# Nanobody mutations at the surface of a cupredoxin domain

The target was a cupredoxin domain-containing protein from Alphaproteobacteria.

Target sequence: MAFGVCAAWAADTVTVSQSRRVFDPPQIDIVRGTTVRFVNDDGRLLHQVYTSSPTFSFDSGEQKPGATVEARFDKPGTFTVLCGIHPKMRLSVTVR

Starting nanobody sequence: QVQLQESGGGLVQPGGSLRLSCTASESIDRALYMGWYRQISGKERELVARIYRATGFKDYSDSVKGRFTITRDNTKNTVYLQMNSLKRGDTAVYYCNALVVEDDIPNNIWGQGTQVTVSS

In silico complex, binder last:
């Protein structure tokens, strides 16, 4: 008698640091359902994490030093994640 | 120097509605958000609603969700607060606010406030 155990899958979590006005890493490849955890590691600076696209949008709002923001990426595609305060900050998220 | 001017306050009965307006003296391209705070007598100033410039994302306090709506008109440098189903507990001075970040220095800009009184 063999029971197949349905493994409870845990959502993958990938961490991206915001330090020295950059996302680190500046590019990630993930699968659908992955949660990305954004950590403001920039000591004294305010940040914001957002993306806006036809299929998926989110906005962290004000992200204070030390704050963590999470977003789940459920749609396939390539998304540009930005900071509304620092226009040169860019993260490329490829979702398979 | 950017200035914020509120209007639309007044006296209203419970269950009534008011619409507040706040106009910036010039375009605030570097604002993270504009919004509304209120000060209930004897309490600290508290967030009511704000709208983020880059995305239009709206953030409301729990006490006003479903009753208040923030909107904006970028051509007029104006945000609005539609306040429906007003309660006596909404009586406060309502302040327009913008958070402007220049050279990584955050500055809160405040209006002078407009009184909202909910009373029979």
């Amino acid at each position: 008698m063999a029971f197949g155990v349905c493994a409870a899958w845990a959502a993958d979590t990938v961490t991206v640091s915001q330090s020295r006005r950059v996302f680190d890493p500046p590019q990630i490849d993930i699968v659908r359902g992955t949660t990305v955890r954004f950590v403001n590691d920039d000591g004294r600076l305010l940040h914001q994490v957002y993306t806006s696209s036809p299929t998926f949008s989110f906005d962290s709002g004000e992200q204070k030093p030390g704050a963590t923001v999470e977003a789940r990426f459920d749609k396939p595609g390539t998304f540009t994640v930005l900071c509304g305060i620092h226009p040169k900050m860019r993260l490329s998220v490829t979702v398979r | 120097q950017v200035q914020l001017q509120e209007s639309g306050g007044g006296l209203v009965q419970p269950g009534g509605s008011l619409r507040l307006s706040c106009t910036a003296s010039e375009s605030i391209d570097r604002a993270l958000y504009m919004g509304w705070y209120r000060q209930i007598s004897g309490k600290e100033r508290e967030l009511v609603a704000r709208i983020y410039r880059a995305t239009g994302f709206k953030d409301y306090s729990d006490s006003v969700k479903g009753r208040f709506t923030i909107t904006r008109d970028n051509t007029k440098n104006t945000v609005y607060l539609q306040m429906n189903s007003l309660k006596r507990g909404d009586t406060a001075v309502y302040y327009c606010n913008a958070l402007v970040v220049e050279d990584d220095i955050p500055n809160n800009i405040w209006g002078q406030g407009t009184q909202v009184t909910v009373s029979s």

Every structure described here, and every gain or loss of affinity, was a computational estimate rather than a measurement.

## CDR3 and CDR2

The first mutant changed the nanobody's arginine 50 to histidine, valine 101 to lysine and aspartate 104 to asparagine. It scored far below its parent, the starting design. In the parent, Asp104 formed a salt bridge with target Arg21, hydrogen-bonded to target His86 and rested against target Leu45. Val101 lay against target Ile85, while Arg50 only grazed target Glu62. The mutant could not be placed reliably, but removing a negative charge and adding a positive one near a target arginine was a plausible cause.

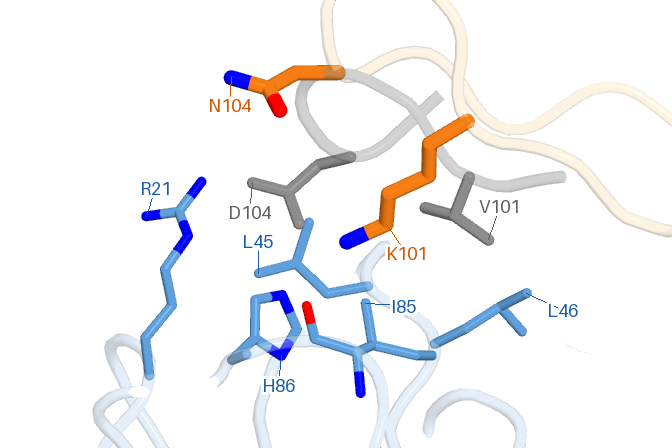
Aspartate 104 to asparagine and valine 101 to lysine, overlaid on the parent's pose, with old side chains in gray, new ones in orange, and target Arg21, Leu45, Ile85 and His86 in blue. Only one of the repeated predictions is pictured each time, with dashes for its possible hydrogen bonds; only those that persist from model to model count as bonds in the text.

Changing threonine 55 to asparagine and valine 101 to tryptophan was predicted to be strongly deleterious. The parent's Thr55 touched target Tyr50 and hydrogen-bonded to target Asp59. No dependable complex emerged. Asparagine may have lacked the shape to make both contacts, or tryptophan may have been too bulky beside target Ile85.

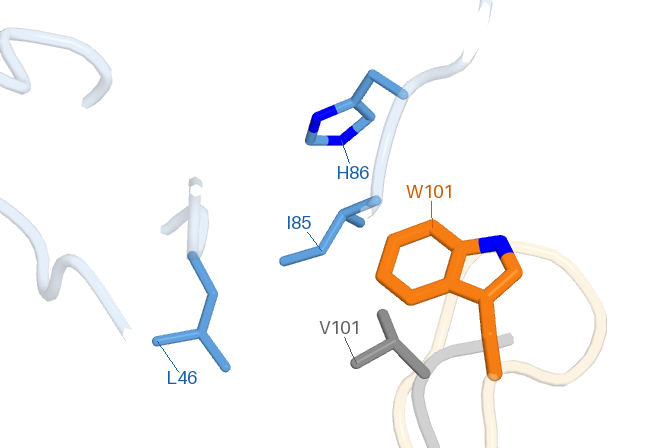
Valine 101 to tryptophan, overlaid on the parent's pose near target Leu46, Ile85 and His86.

With arginine 50 to glycine and aspartate 104 to tyrosine, predicted affinity was much lower, and the binding mode was uncertain. A neutral tyrosine could not reproduce the salt bridge to target Arg21. Glycine, the most flexible residue, might also have loosened the base of CDR2.

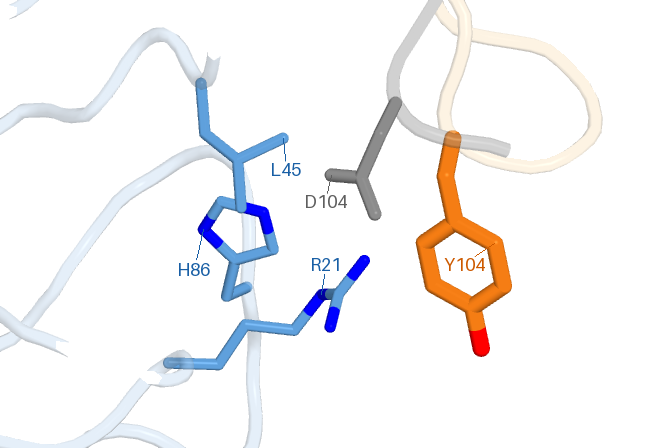
Aspartate 104 to tyrosine, overlaid on the parent's pose beside target Arg21, Leu45 and His86.

Tyrosine 52 to glutamine was then paired with aspartate 104 to tyrosine, and the mutant scored far below the parent. The nanobody's Tyr52 had lain against target Gly61 and hydrogen-bonded to the backbone of target Glu62. Glycine leaves the backbone exposed, which suits a flat ring. The new contacts were unresolved, but this pair probably sacrificed both that fit and the CDR3 salt bridge.

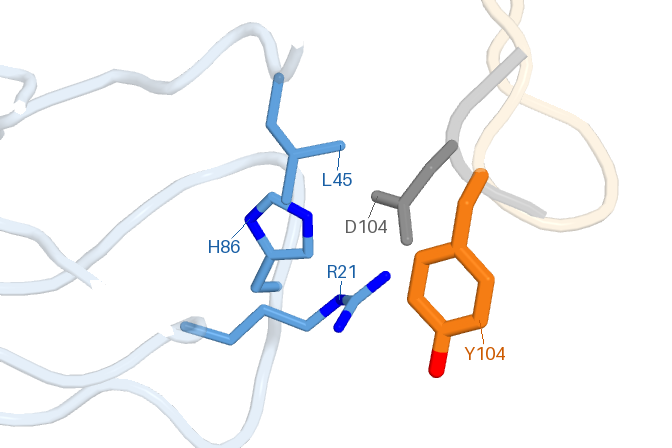
Target Arg21, Leu45 and His86 around aspartate 104 to tyrosine, superimposed on the parent's pose.

A CDR2 mutant combined arginine 50 to asparagine, tyrosine 52 to asparagine and arginine 53 to lysine. It was expected to reduce affinity. The parent's Arg53 hydrogen-bonded to the backbone of target Gly84, and lysine kept the charge with a different reach and geometry. Without a trustworthy pose, this effect could not be separated from the loss of the Tyr52 ring or of Arg50.

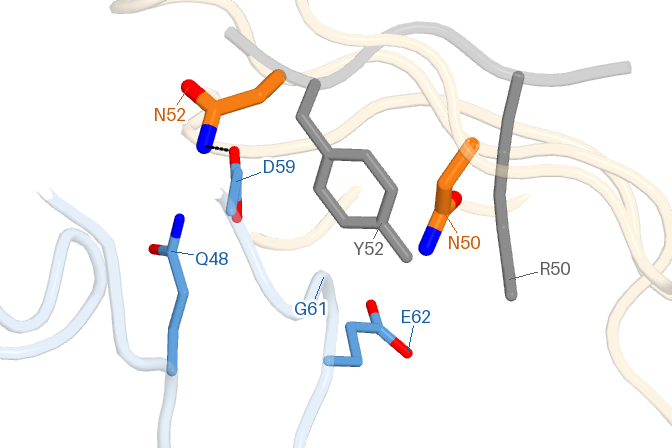
Tyrosine 52 to asparagine and arginine 50 to asparagine, with target Gln48, Asp59, Gly61 and Glu62.

## CDR1 and the surface around target Ile85

Leucine 32 to threonine, together with valine 101 to tryptophan, gave a much lower predicted affinity. The nanobody's Leu32 had nestled against target Gln48, Glu62 and Ile85, sharing the last with Val101. The mutant had no well-defined orientation. A small polar residue on one side of that isoleucine and a large ring on the other may have spoiled the hydrophobic fit.

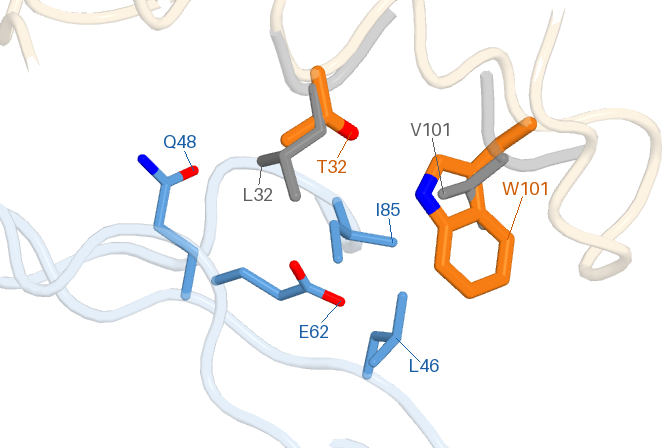
Leucine 32 to threonine and valine 101 to tryptophan, overlaid on the parent's pose with target Leu46, Gln48, Glu62 and Ile85.

The mutant carrying leucine 32 to valine and tyrosine 33 to serine scored below the parent. Its placement was uncertain, but valine, though still hydrophobic, was perhaps too short to cover the same surface. The nanobody's Tyr33 had only brushed target Glu62, so any cost of replacing it was not evident from the contacts.

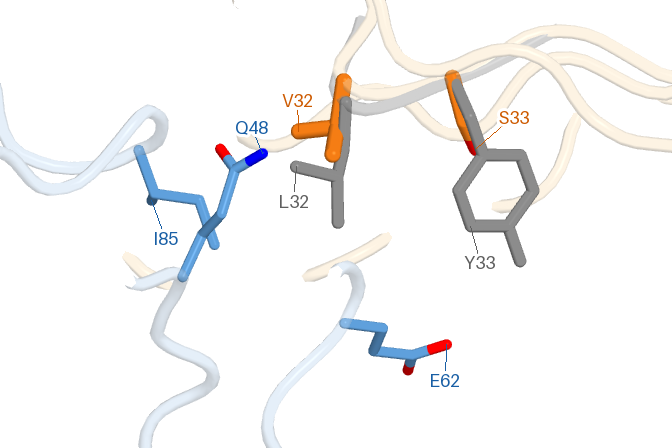
Leucine 32 to valine and tyrosine 33 to serine, superimposed on the parent's pose near target Gln48, Glu62 and Ile85.

Combining leucine 32 to valine with aspartate 104 to leucine was expected to reduce affinity sharply. No convincing complex was obtained. Leucine resembles aspartate in outline but offers neither charge nor side-chain hydrogen bonds, so the larger drop than in the preceding mutant suggested that the polar links to target Arg21 and His86 mattered.

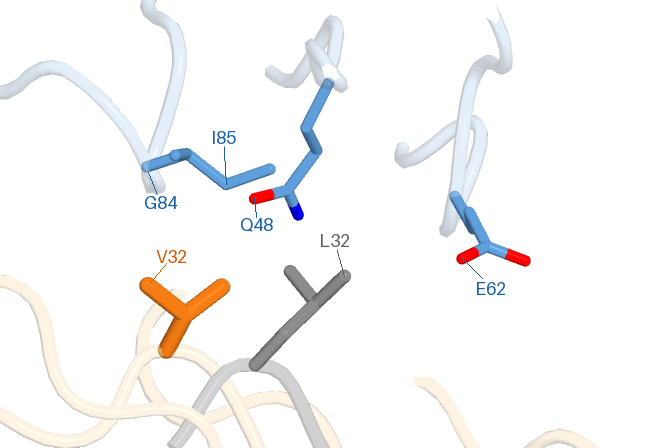
Leucine 32 to valine, with target Gln48, Glu62, Gly84 and Ile85.

## CDR2 beside target Gln48 and Tyr50

Arginine 30 to asparagine with alanine 54 to valine was predicted to be beneficial. Nanobody position 30 made no lasting target contact before or after. Ala54 had touched target Tyr50, whereas Val54 reached target Gly84 as well, and the nanobody's Tyr52 gained a contact with target Gln48. The branched side chain probably filled spare room, although neither mutation was tested alone. Both were carried forward in the new parent.

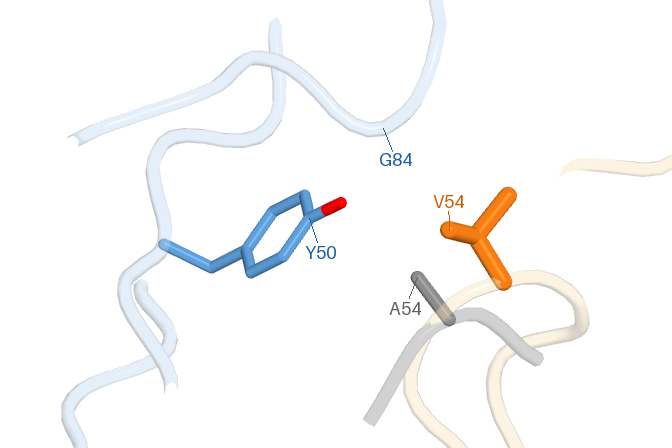
Alanine 54 to valine, beside target Tyr50 and Gly84.

In that background, tyrosine 52 to arginine and proline 106 to leucine scored far below the parent. Tyr52 had contacted target Gln48, Gly61 and Glu62, and Pro106 had rested on target Leu46. The mutant's position remained unclear. A flexible, charged arginine may have been a poor substitute for the ring, and losing proline may have relaxed CDR3.

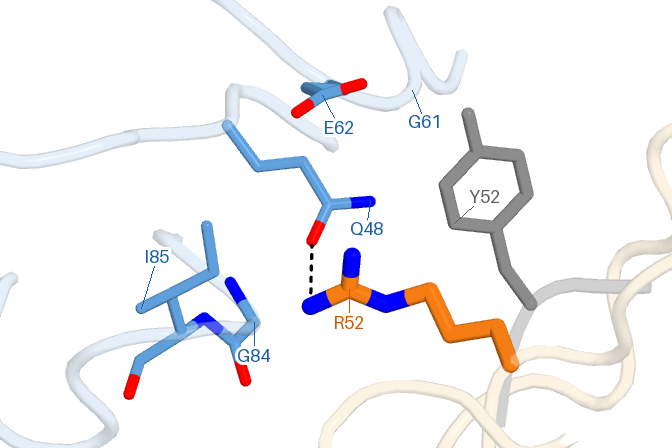
Tyrosine 52 to arginine, with target Gln48, Gly61, Glu62, Gly84 and Ile85.

After threonine 55 to aspartate and leucine 99 to tyrosine, predicted affinity was far lower, with no reliable pose. The first mutation put a negative charge where threonine had donated a hydrogen bond to target Asp59, making repulsion a likely explanation. The nanobody's Leu99 had only skimmed target Leu46 and Glu62, so its contribution was harder to judge.

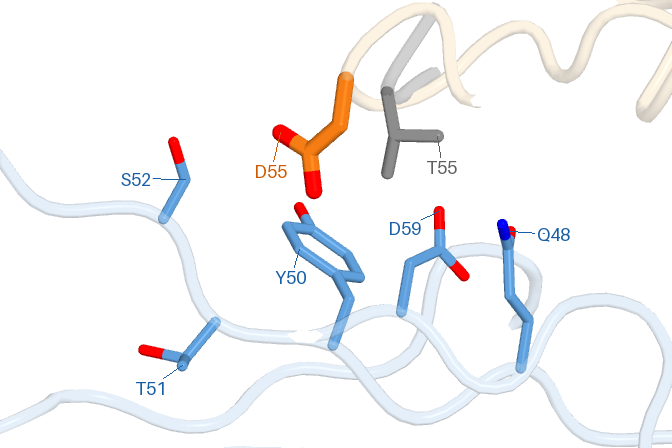
Threonine 55 to aspartate, overlaid on the parent's pose near target Gln48, Tyr50 and Asp59.

## The loops around target Leu46 and Gln48

The next mutant changed leucine 32 to phenylalanine and asparagine 108 to aspartate, and it scored far above the parent. Phe32 kept the contacts with target Gln48, Glu62 and Ile85 and extended to target Leu46. The nanobody's Thr55 gained a hydrogen bond to target Gln48, though Val54 lost touch with target Tyr50. Position 108 had no persistent target contact in either form. A ring bridging two hydrophobic target residues was therefore a plausible explanation, but an effect of the added charge could not be excluded. This double mutant became the parent.

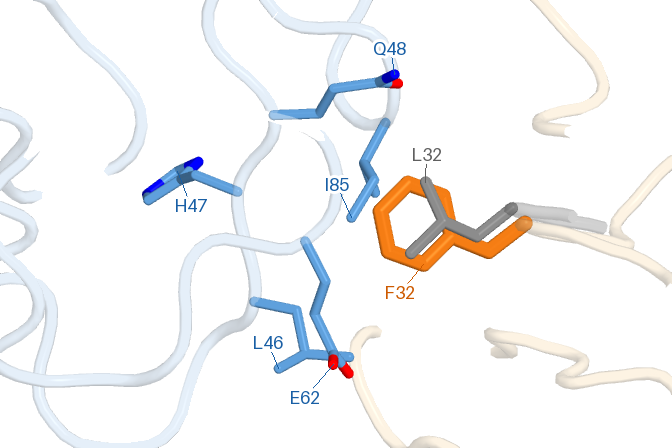
Leucine 32 to phenylalanine, among target Leu46, His47, Gln48, Glu62 and Ile85.

Tyrosine 52 to glutamine plus proline 106 to leucine was predicted to be highly deleterious. Even with Phe32 present, the nanobody could not be positioned with confidence. The aromatic contact at target Gly61, the rigid proline at target Leu46, or both apparently remained important.

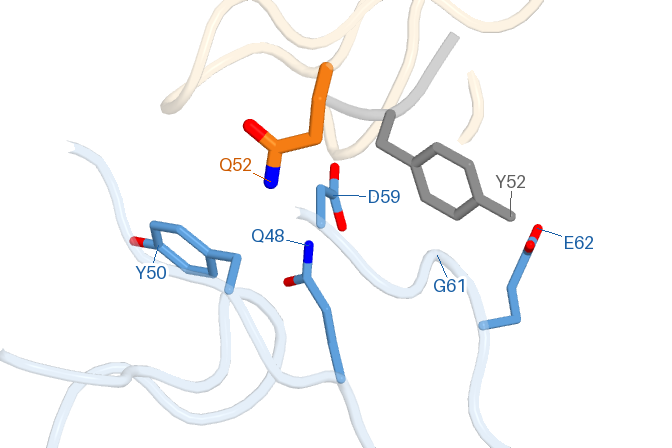
Tyrosine 52 to glutamine, with target Gln48, Tyr50, Asp59, Gly61 and Glu62.

Phenylalanine 32 to arginine, valine 54 to tyrosine and threonine 55 to phenylalanine were together expected to reduce affinity greatly. The new contacts could not be established. In the parent's arrangement, arginine would have brought a charge against target Leu46 and Ile85. The two new rings might have crowded target Tyr50, and Phe55 had no hydroxyl for target Gln48 and Asp59.

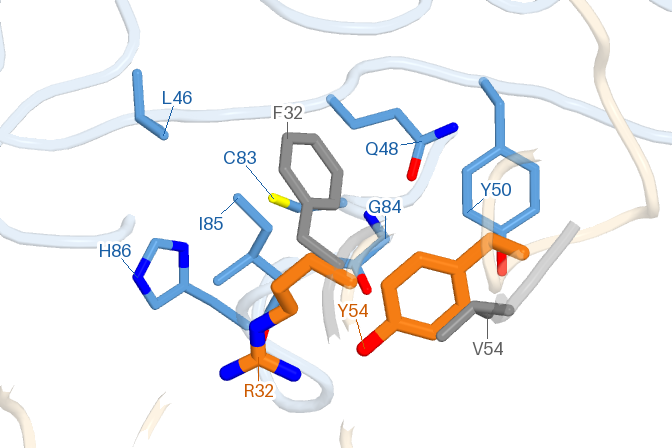
Phenylalanine 32 to arginine and valine 54 to tyrosine, overlaid on the parent's pose with target Leu46, Gln48, Tyr50, Gly84 and Ile85.

A mutant with phenylalanine 32 to valine, tyrosine 33 to asparagine and tyrosine 52 to glutamine scored far below the parent. It stripped three aromatic rings from around target Glu62 and yielded no settled binding mode. The smaller replacements presumably left much of this surface uncovered.

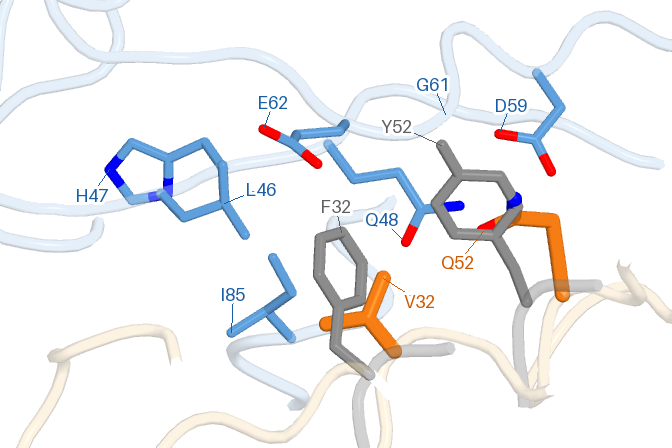
Phenylalanine 32 to valine and tyrosine 52 to glutamine, near target Leu46, Gln48, Gly61, Glu62 and Ile85.

## The edge at target Asp59

Aspartate 29 to proline, phenylalanine 57 to arginine and valine 101 to isoleucine together gave a higher predicted affinity. Arg57 retained phenylalanine's contacts with target Asp59 and Gly61 and added a hydrogen bond to the backbone of that aspartate. Its positive charge may also have suited this acidic stretch. Ile101 sat against target Ile85, which Val101 by then only grazed, and the nanobody's Val54 regained target Tyr50. Position 29 formed no stable contact with either side chain. No single mutation could be credited, and all three were kept.

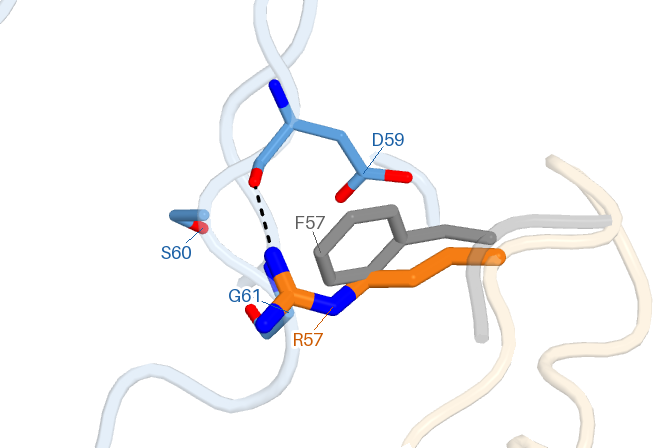
Phenylalanine 57 to arginine, alongside target Asp59, Ser60 and Gly61.

## The interface as a whole

This last mutant was the best design overall and scored far above the start. It had acquired Pro29, Asn30, Phe32, Val54, Arg57, Ile101 and Asp108. Its interface was modelled with confidence and included a salt bridge from the nanobody's Arg50 to target Glu62.

Final sequence: QVQLQESGGGLVQPGGSLRLSCTASESIPNAFYMGWYRQISGKERELVARIYRVTGRKDYSDSVKGRFTITRDNTKNTVYLQMNSLKRGDTAVYYCNALVIEDDIPNDIWGQGTQVTVSS

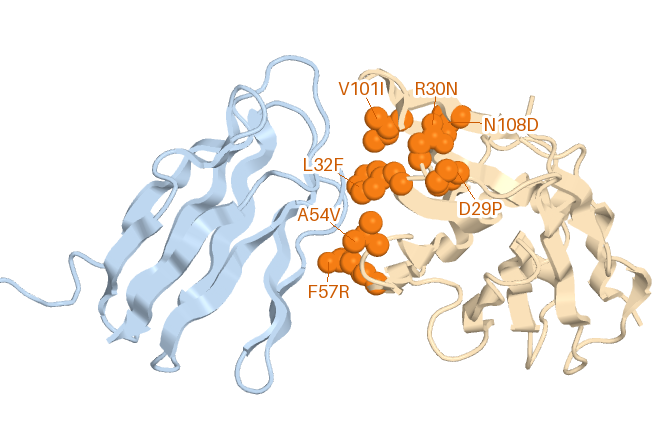
The whole final complex, with the target in pale blue, the nanobody in pale orange and side chains that differ from the start as orange spheres.

The predictions favored a binder that covered target Leu46 and Ile85 with nonpolar side chains: phenylalanine at 32, a branched aliphatic residue at 101 and proline at 106. In CDR2 they favored tyrosine at 52 over target Gly61 and a compact hydrophobic residue at 54 between target Tyr50 and Gly84. Around these, the preferred polar residues complemented the target, with aspartate at 104 for target Arg21 and His86, threonine at 55 for target Gln48 and Asp59, and arginines at 50 and 57 facing target Glu62 and Asp59.

The predictions disfavored mutants that replaced the nanobody's Tyr52 or Asp104, shortened or charged position 32, removed the hydroxyl at 55, put lysine or tryptophan at 101, or gave up Pro106. Because every mutant carried several mutations, these preferences were inferred from combinations. Taken together, they favored modestly enlarging existing hydrophobic contacts while preserving the polar pairings around them.